# Editing a nanobody against a RelE/StbE family toxin

The target is a type II toxin-antitoxin system mRNA interferase toxin of the RelE/StbE family, from unclassified Candidatus Peregrinibacteria.

Target sequence: MYKIIYSENSVKDLRKIDKSIAQRIIKKILFFSEQKDIFKFSKPLKGFGNNKYRFRIGDYRVIFKVDGTGEVRILMILNIKHRKEIYNFSN

Starting nanobody, numbered sequentially along the chain: QVQLVESGGGLVQPRGSLRLSCAASGFSSDPFGMSWYRQAPGKEREMVSTIYFMVDLTNYSDSVKGRFTISRDNAKNTVYLHMNSLKPEDTAVYYCNAQVFGYSPWGQGTQVTVSS

Predicted starting complex, target first:
Amino acid sequence: MYKIIYSENSVKDLRKIDKSIAQRIIKKILFFSEQKDIFKFSKPLKGFGNNKYRFRIGDYRVIFKVDGTGEVRILMILNIKHRKEIYNFSN
Amino acid sequence: QVQLVESGGGLVQPRGSLRLSCAASGFSSDPFGMSWYRQAPGKEREMVSTIYFMVDLTNYSDSVKGRFTISRDNAKNTVYLHMNSLKPEDTAVYYCNAQVFGYSPWGQGTQVTVSS
């Protein structure tokens, strides 16, 4: 089981998202945190460090890292972004 | 200095009720949410309930759904865990945990004992 910590940026991202959608995202993060192998639901995030991962929740991507030692594990939520924010650079 | 103080624990009979309180002080900004965890002897600390203030979301572990209710004081400084239909399996130290940007402090814990 993981203790969930939300970064300031992830909370700012949540504030921009419609309340009902944000509730669904948070519920899904809670579900993932209760799993024995949270990496079963995630993919590595290439290009910017080896220890960042993402969950996919509908049209959103939740960027996270895992931290902590011993018996306490930390699921740190770094960013919550719509897939369009990653995809839409046509210039 | 950030402080979380749990209270309201004690000895209670099975099927009884108890209300735990977590008083929060010393935060420079309001926490994002508050959680209750519990730890029985020889077991890992487990999530019991969480309330997220910004999105008005409550969540419960399967073991307490329908029996426990998390709520917040009007003054936004205290969170409660209303425990009903208590079972011997609910015996544990109950810890309050605050969700603050970048860290998540713990309280000292309050003992709940359910005995027949």

All structures and outcomes here are computed predictions about the interface, not measurements.

## 1. What does V55E + N59W + S104E do?

The starting nanobody is the first template, the running best on which edits are made. Its V55 touches target Q23 and I26, N59 touches target L30, and S104 meets target K3 and I5. The mutant is predicted to impair binding. No reliable pose emerges to show why.

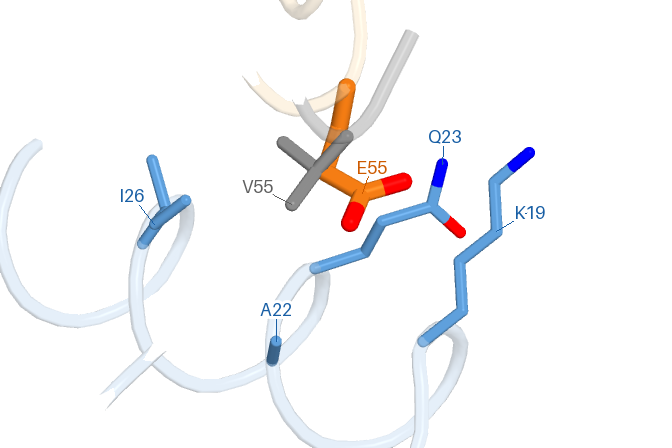
V55E near target K19, A22, Q23 and I26, with the old side chain gray, the new orange and the target blue. Each close-up shows one of several predicted models, with close polar atoms joined by dashes; only those that persist from model to model count as bonds in the text.

## 2. How does Y52E + D56I + L57D fare?

In CDR2, Y52 lies against target Y6, I26 and L30, D56 forms a salt bridge with target K19, and L57 touches target I26 and K27. These edits are predicted to impair binding. The pose is uncertain, but carboxylates may suit this largely hydrophobic patch poorly.

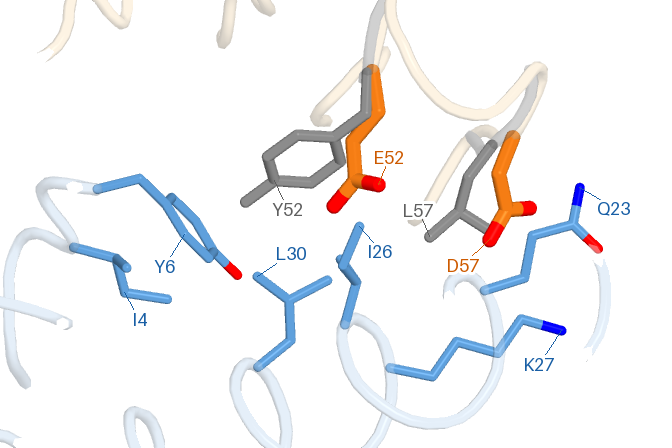
Y52E and L57D, laid onto the template's pose, near target Y6, I26, K27 and L30.

## 3. What follows from L57E + Q99Y + Y103L?

L57 rests on target I26 and K27. In CDR3, Q99 hydrogen-bonds to the target's I4 backbone and Y103 grazes target I5. Predicted binding is impaired. Without a dependable pose, the cause stays open.

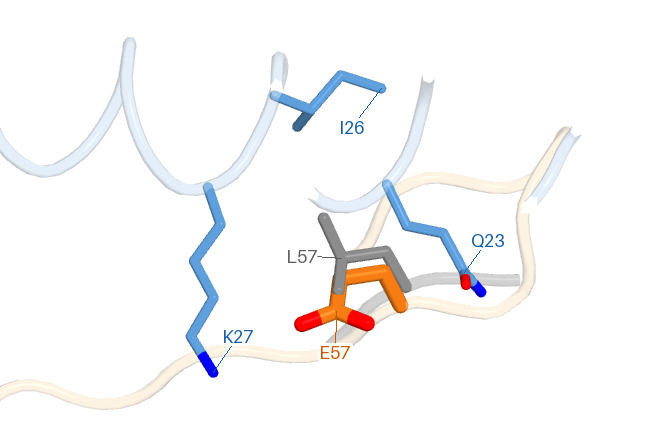
L57E near target Q23, I26 and K27.

## 4. What does F101G change?

F101, in CDR3, lies against E8 and V11 on a target helix. Removing its ring is predicted to improve binding, and this mutant becomes the template. G101 only brushes the target, but Q99 gains a hydrogen bond to the target's Y6 backbone, and S104 gains one to target K3. Losing bulk may let the loop settle against the target strand.

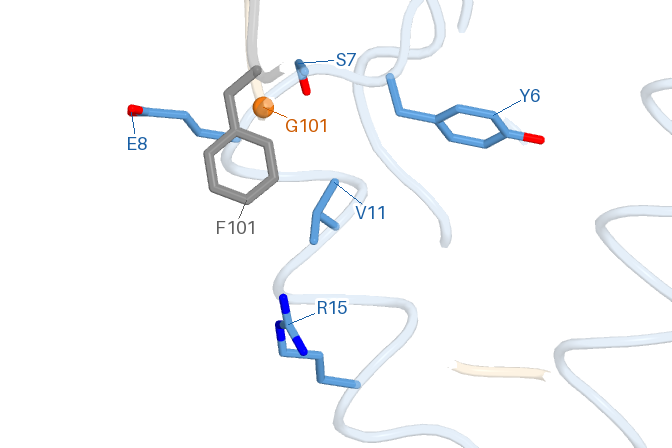
F101G near target Y6, S7, E8 and V11.

## 5. What happens with G33Y + L57I + G102Y?

G33, in CDR1, has no steady contact, L57 touches target I26 and K27, and G102 pairs backbones with target Y6. The combination is predicted to improve binding and is carried forward.

In a shifted pose, Y33 covers target I4 and Y6 and hydrogen-bonds to the I4 backbone. I57 meets target K19, A22 and Q23, while Y102 meets target I5, S7 and M76. The rings plausibly fill space the glycines left empty, though no edit is isolated.

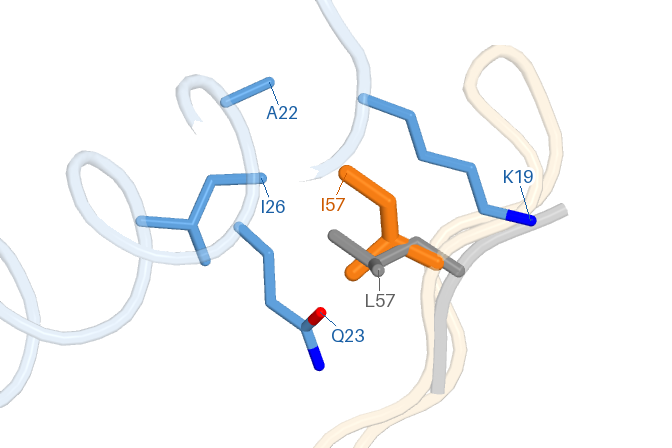
L57I near target K19, A22, Q23 and I26, with the old binder laid onto the new pose.

## 6. How does Y33F + Y52K + N59D compare?

Y33 engages target I4 and Y6, Y52 touches target I26, and N59 hydrogen-bonds to target Q23 while touching K27. The mutant is predicted to impair binding greatly, and its placement is unreliable. Losing the Y33 hydroxyl or putting charge beside target I26 could contribute.

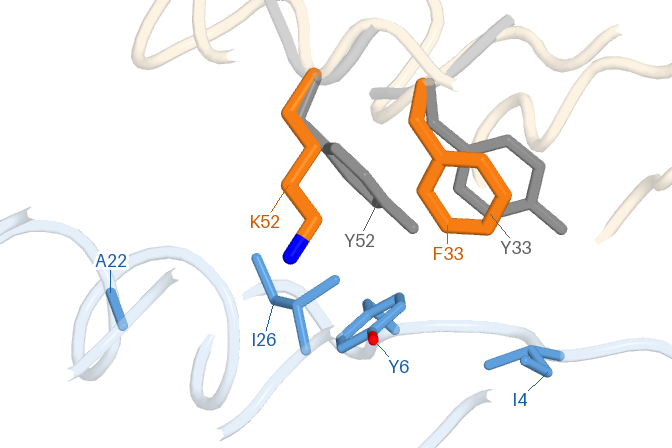
Y52K and Y33F, laid onto the template's pose, near target I4, Y6, A22 and I26.

## 7. What does M54E do?

M54, in CDR2, touches target V11. Predicted binding is essentially unchanged, so the template stays. E54 keeps that contact and adds a salt bridge to target R15, whose benefit may be offset by stripping water from the charges.

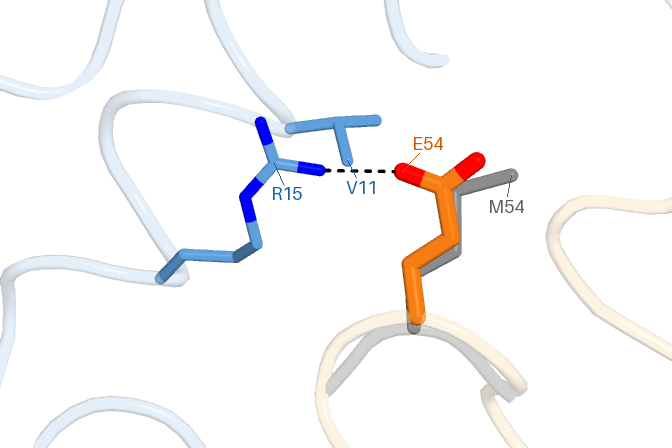
M54E near target V11 and R15.

## 8. What comes of G101A + Y102W + Y103I?

G101 and Y103 graze target I5, while Y102 covers target I5, S7 and M76. The edits are predicted to impair binding. The pose shifts: A101 brushes target Y6, W102 and I103 lack steady contacts, and Y33 leaves target Y6. The reshaped loop probably fits the strand less well.

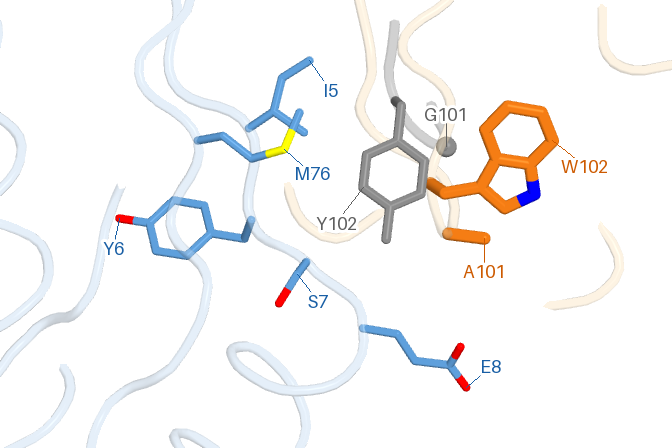
Y102W and G101A near target I5, Y6, S7 and M76.

## 9. How does D30P + Y33D + M54E fare?

D30 has no steady contact, Y33 engages target I4 and Y6, and M54 touches target V11. A large impairment of binding is predicted. P30 stays out of contact, E54 pairs with target R15, and D33 merely grazes target K3 and Y6. Since M54E alone is neutral, losing the Y33 ring is the likeliest cause, although proline could also disturb CDR1.

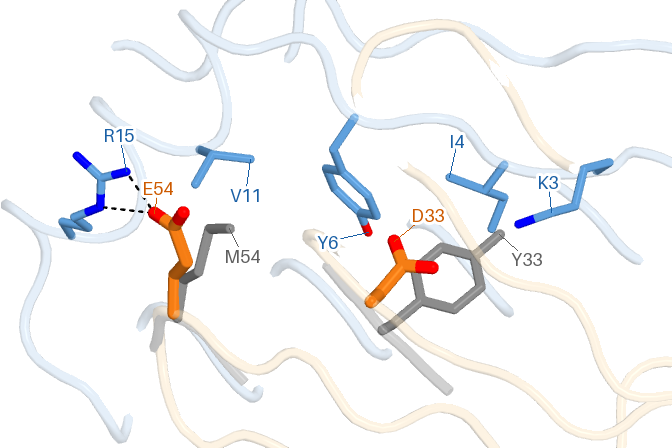
Y33D and M54E near target K3, I4, Y6, V11 and R15.

## 10. What happens with Y33P + Q99H + Y103L?

Y33 and Q99 hydrogen-bond to the target backbone at I4 and Y6 respectively, and Y103 brushes target I5. The mutant is predicted to impair binding severely. No pose is trustworthy, perhaps because those bonds to the strand are disrupted.

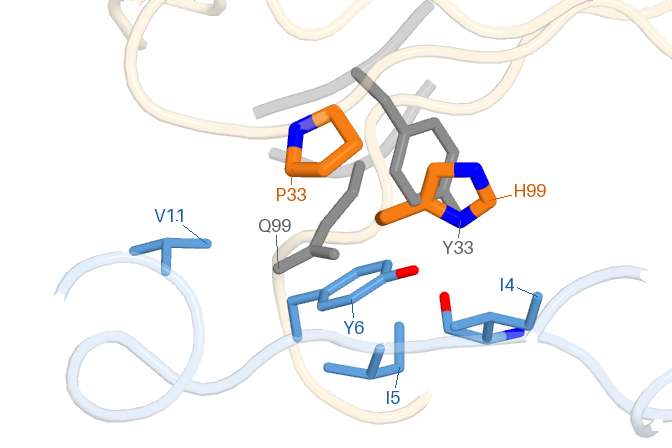
Q99H and Y33P near target I4, I5, Y6 and V11.

## 11. What does Y33T + T58Y + N59F change?

Y33 engages target I4 and Y6, while N59 and the T58 backbone hydrogen-bond to target Q23. Predicted binding is greatly impaired. Y58 keeps its backbone bond, F59 lies against target Q23, I26 and K27 without a hydrogen bond, and T33 loses steady contact. Packing on the helix apparently cannot make up for these losses.

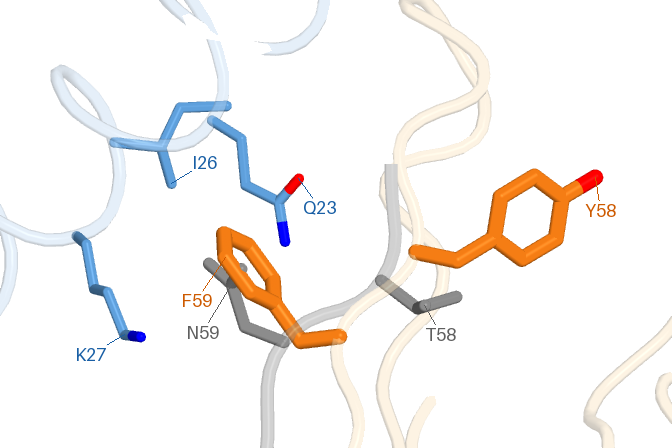
N59F and T58Y near target Q23, I26 and K27.

## 12. What follows from Q99L?

Q99 rests against target I5 and Y6 and hydrogen-bonds to the Y6 backbone. This edit alone is predicted to impair binding sharply, leaving no reliable pose. Leucine is similar in size but lacks the amide, which suggests that the hydrogen bond matters.

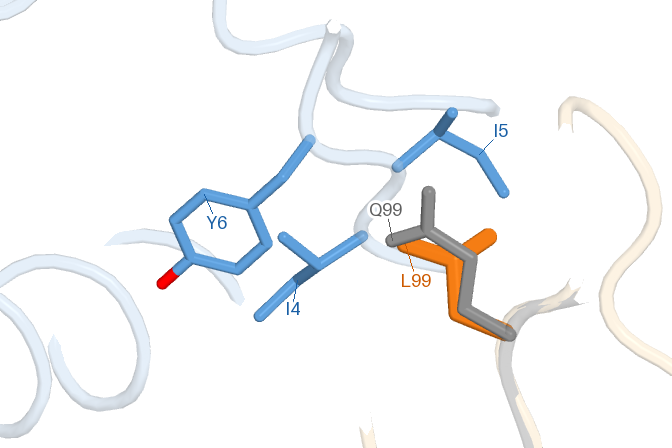
Q99L, laid onto the template's pose, near target I4, I5 and Y6.

## 13. How does V100A compare?

V100, in CDR3, makes no lasting target contact. Predicted binding stays about the same, and the edit is not kept. A100 is likewise out of contact, which probably explains the tolerance, although Y37 loses touch with target M1 and Y102 with target S7.

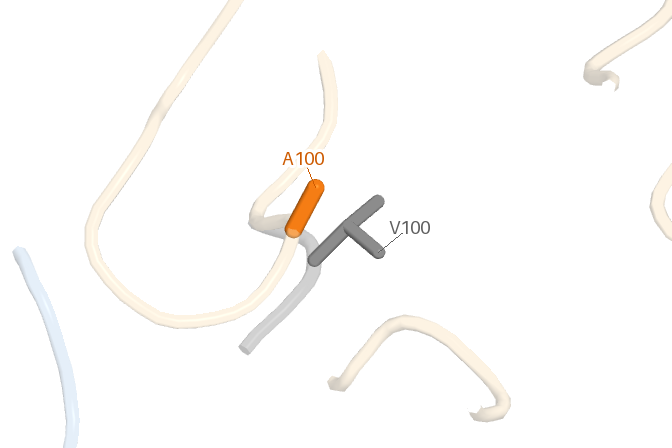
V100A, with no target residue close enough to draw.

## 14. What does Y33W + Y102L + Y103F do?

Y33 engages target I4 and Y6, Y102 covers target I5, S7 and M76, and Y103 grazes target I5. The set is predicted to impair binding. W33 keeps target Y6 but loses I4 and its hydrogen bond, while L102 and F103 make only glancing contact. Hydrophobicity alone seems not to reproduce the tyrosines' fit.

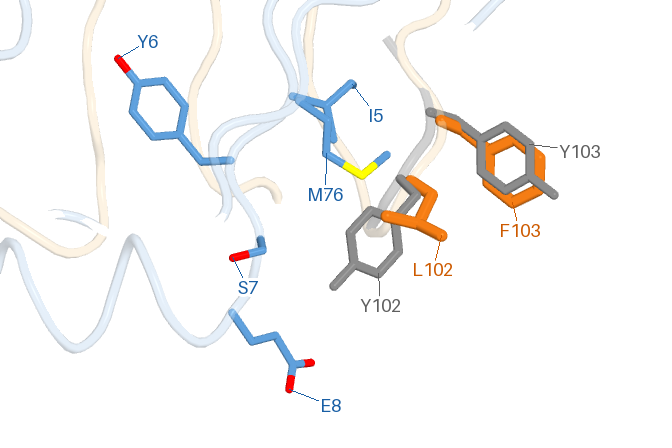
Y102L and Y103F near target I5, Y6, S7 and M76.

## 15. What comes of Y33V + M54W + Y102W?

Y33 engages target I4 and Y6, M54 touches target V11, and Y102 covers target I5, S7 and M76. Binding is predicted to be impaired. In a shifted pose, W102 keeps the tyrosine's partners and W54 reaches target L14, R15 and A22. V33 has no steady contact, a plausible source of the loss.

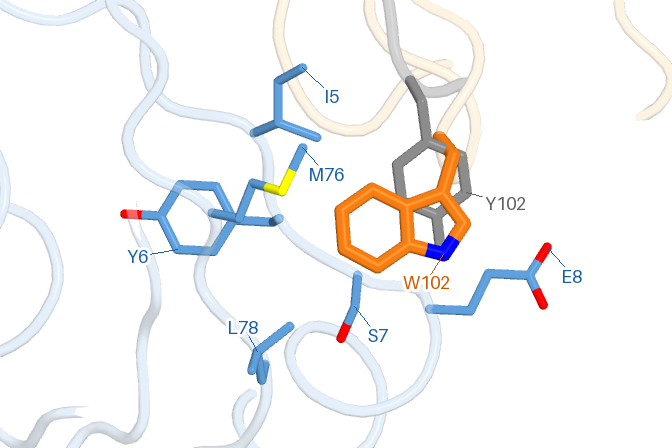
Y102W near target I5, S7, M76 and L78.

## 16. How does S29K + M54E + V55Y fare?

S29, in CDR1, has no steady contact, M54 touches target V11, and V55 touches target L14 and R15. The mutant is predicted to improve binding and becomes the template.

The pose shifts, and K29 only grazes target E8. E54 forms a salt bridge with target R15 and uses its backbone to hydrogen-bond to target K19. Y55 spreads over target K19, A22, Q23 and I26, its backbone bonding to Q23, and Y52 gains a hydrogen bond to target Y6. As M54E alone is neutral, the new ring may drive the gain, possibly together with E54.

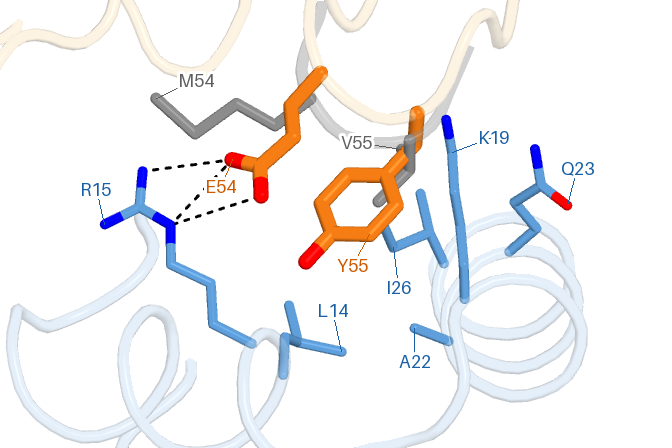
V55Y and M54E near target R15, K19, A22, Q23 and I26, with the old binder laid onto the new pose.

## 17. What happens with Y55T + N59T + S104G?

Y55 spans the target helix from K19 to I26, N59 touches target L30 and hydrogen-bonds to E34, and S104 hydrogen-bonds to target K3. The edits are predicted to impair binding greatly. In an altered pose, T55 has only a backbone bond to target K19, T59 keeps just target L30, and G104 grazes target K3 and I5. Lost packing and lost hydrogen bonds probably both count.

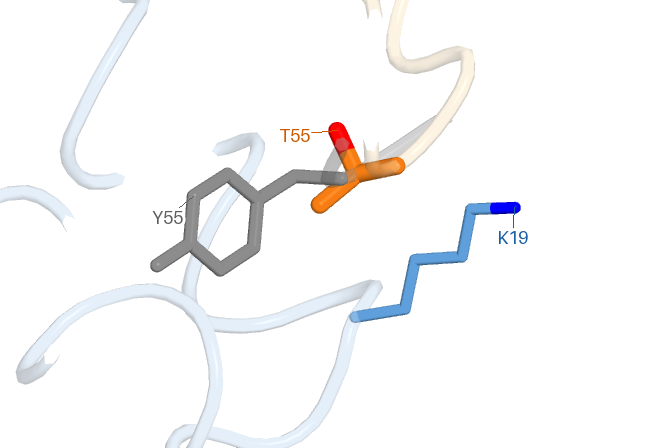
Y55T near target K19, with the old binder laid onto the new pose.

## 18. What does Y33D + N97Q + S104T change?

Y33 engages target I4 and Y6, while N97 touches target K3 and S104 hydrogen-bonds to it. The mutant is predicted to impair binding. Q97 gains a hydrogen bond to target K3, but T104 only brushes target K3 and I5, and D33 has no steady contact. The new bond seems too little compensation.

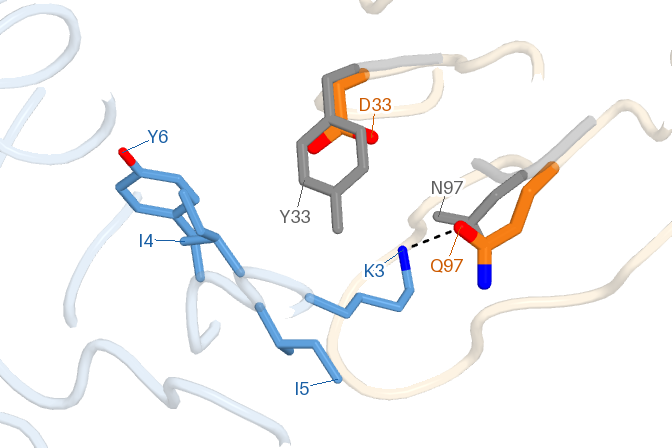
Y33D and N97Q near target K3, I4, I5 and Y6.

## What does this target want from a binder?

The best design is mutant 16, which carries S29K + G33Y + M54E + V55Y + L57I + F101G + G102Y and is predicted to bind far better than the start.

Its sequence: QVQLVESGGGLVQPRGSLRLSCAASGFSKDPFYMSWYRQAPGKEREMVSTIYFEYDITNYSDSVKGRFTISRDNAKNTVYLHMNSLKPEDTAVYYCNAQVGYYSPWGQGTQVTVSS

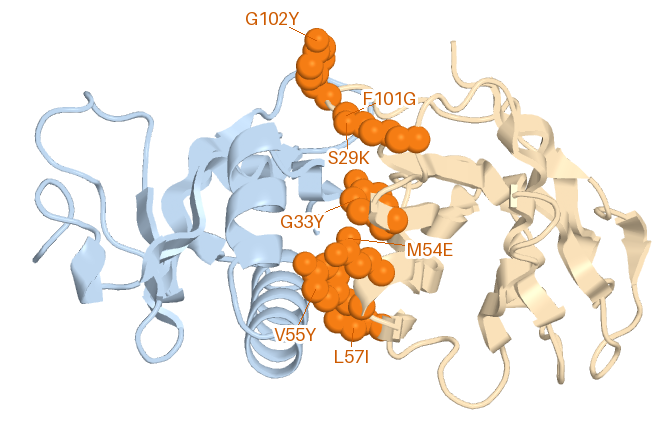
The final complex, with the target pale blue, the binder pale orange and side chains that differ from the start as orange spheres.

Along the target's K3 to Y6 strand, the predictions favor side chains that both pack and hydrogen-bond. Binder Q99 has the most direct support, since leucine there is very costly. Every mutant replacing Y33 also fares worse, though always alongside other edits. Glycine is favored over phenylalanine at binder position 101, and S104 supplies hydrogen bonds to target K3. Binder Y102 and K29 are carried along without firm contacts in the final pose.

On the target's helices, the favored design places aromatic Y52 and Y55 and aliphatic I57 around target I26. Its polar residues meet polar partners: binder E54 pairs with target R15, though that edit is neutral alone, and binder N59 with target E34.

The predictions favor keeping the hydrogen bonds to the strand and the ring at binder position 55. More tentatively, since the evidence comes from combined edits, they favor avoiding acidic side chains at binder positions 33, 52, 55, 57 and 59.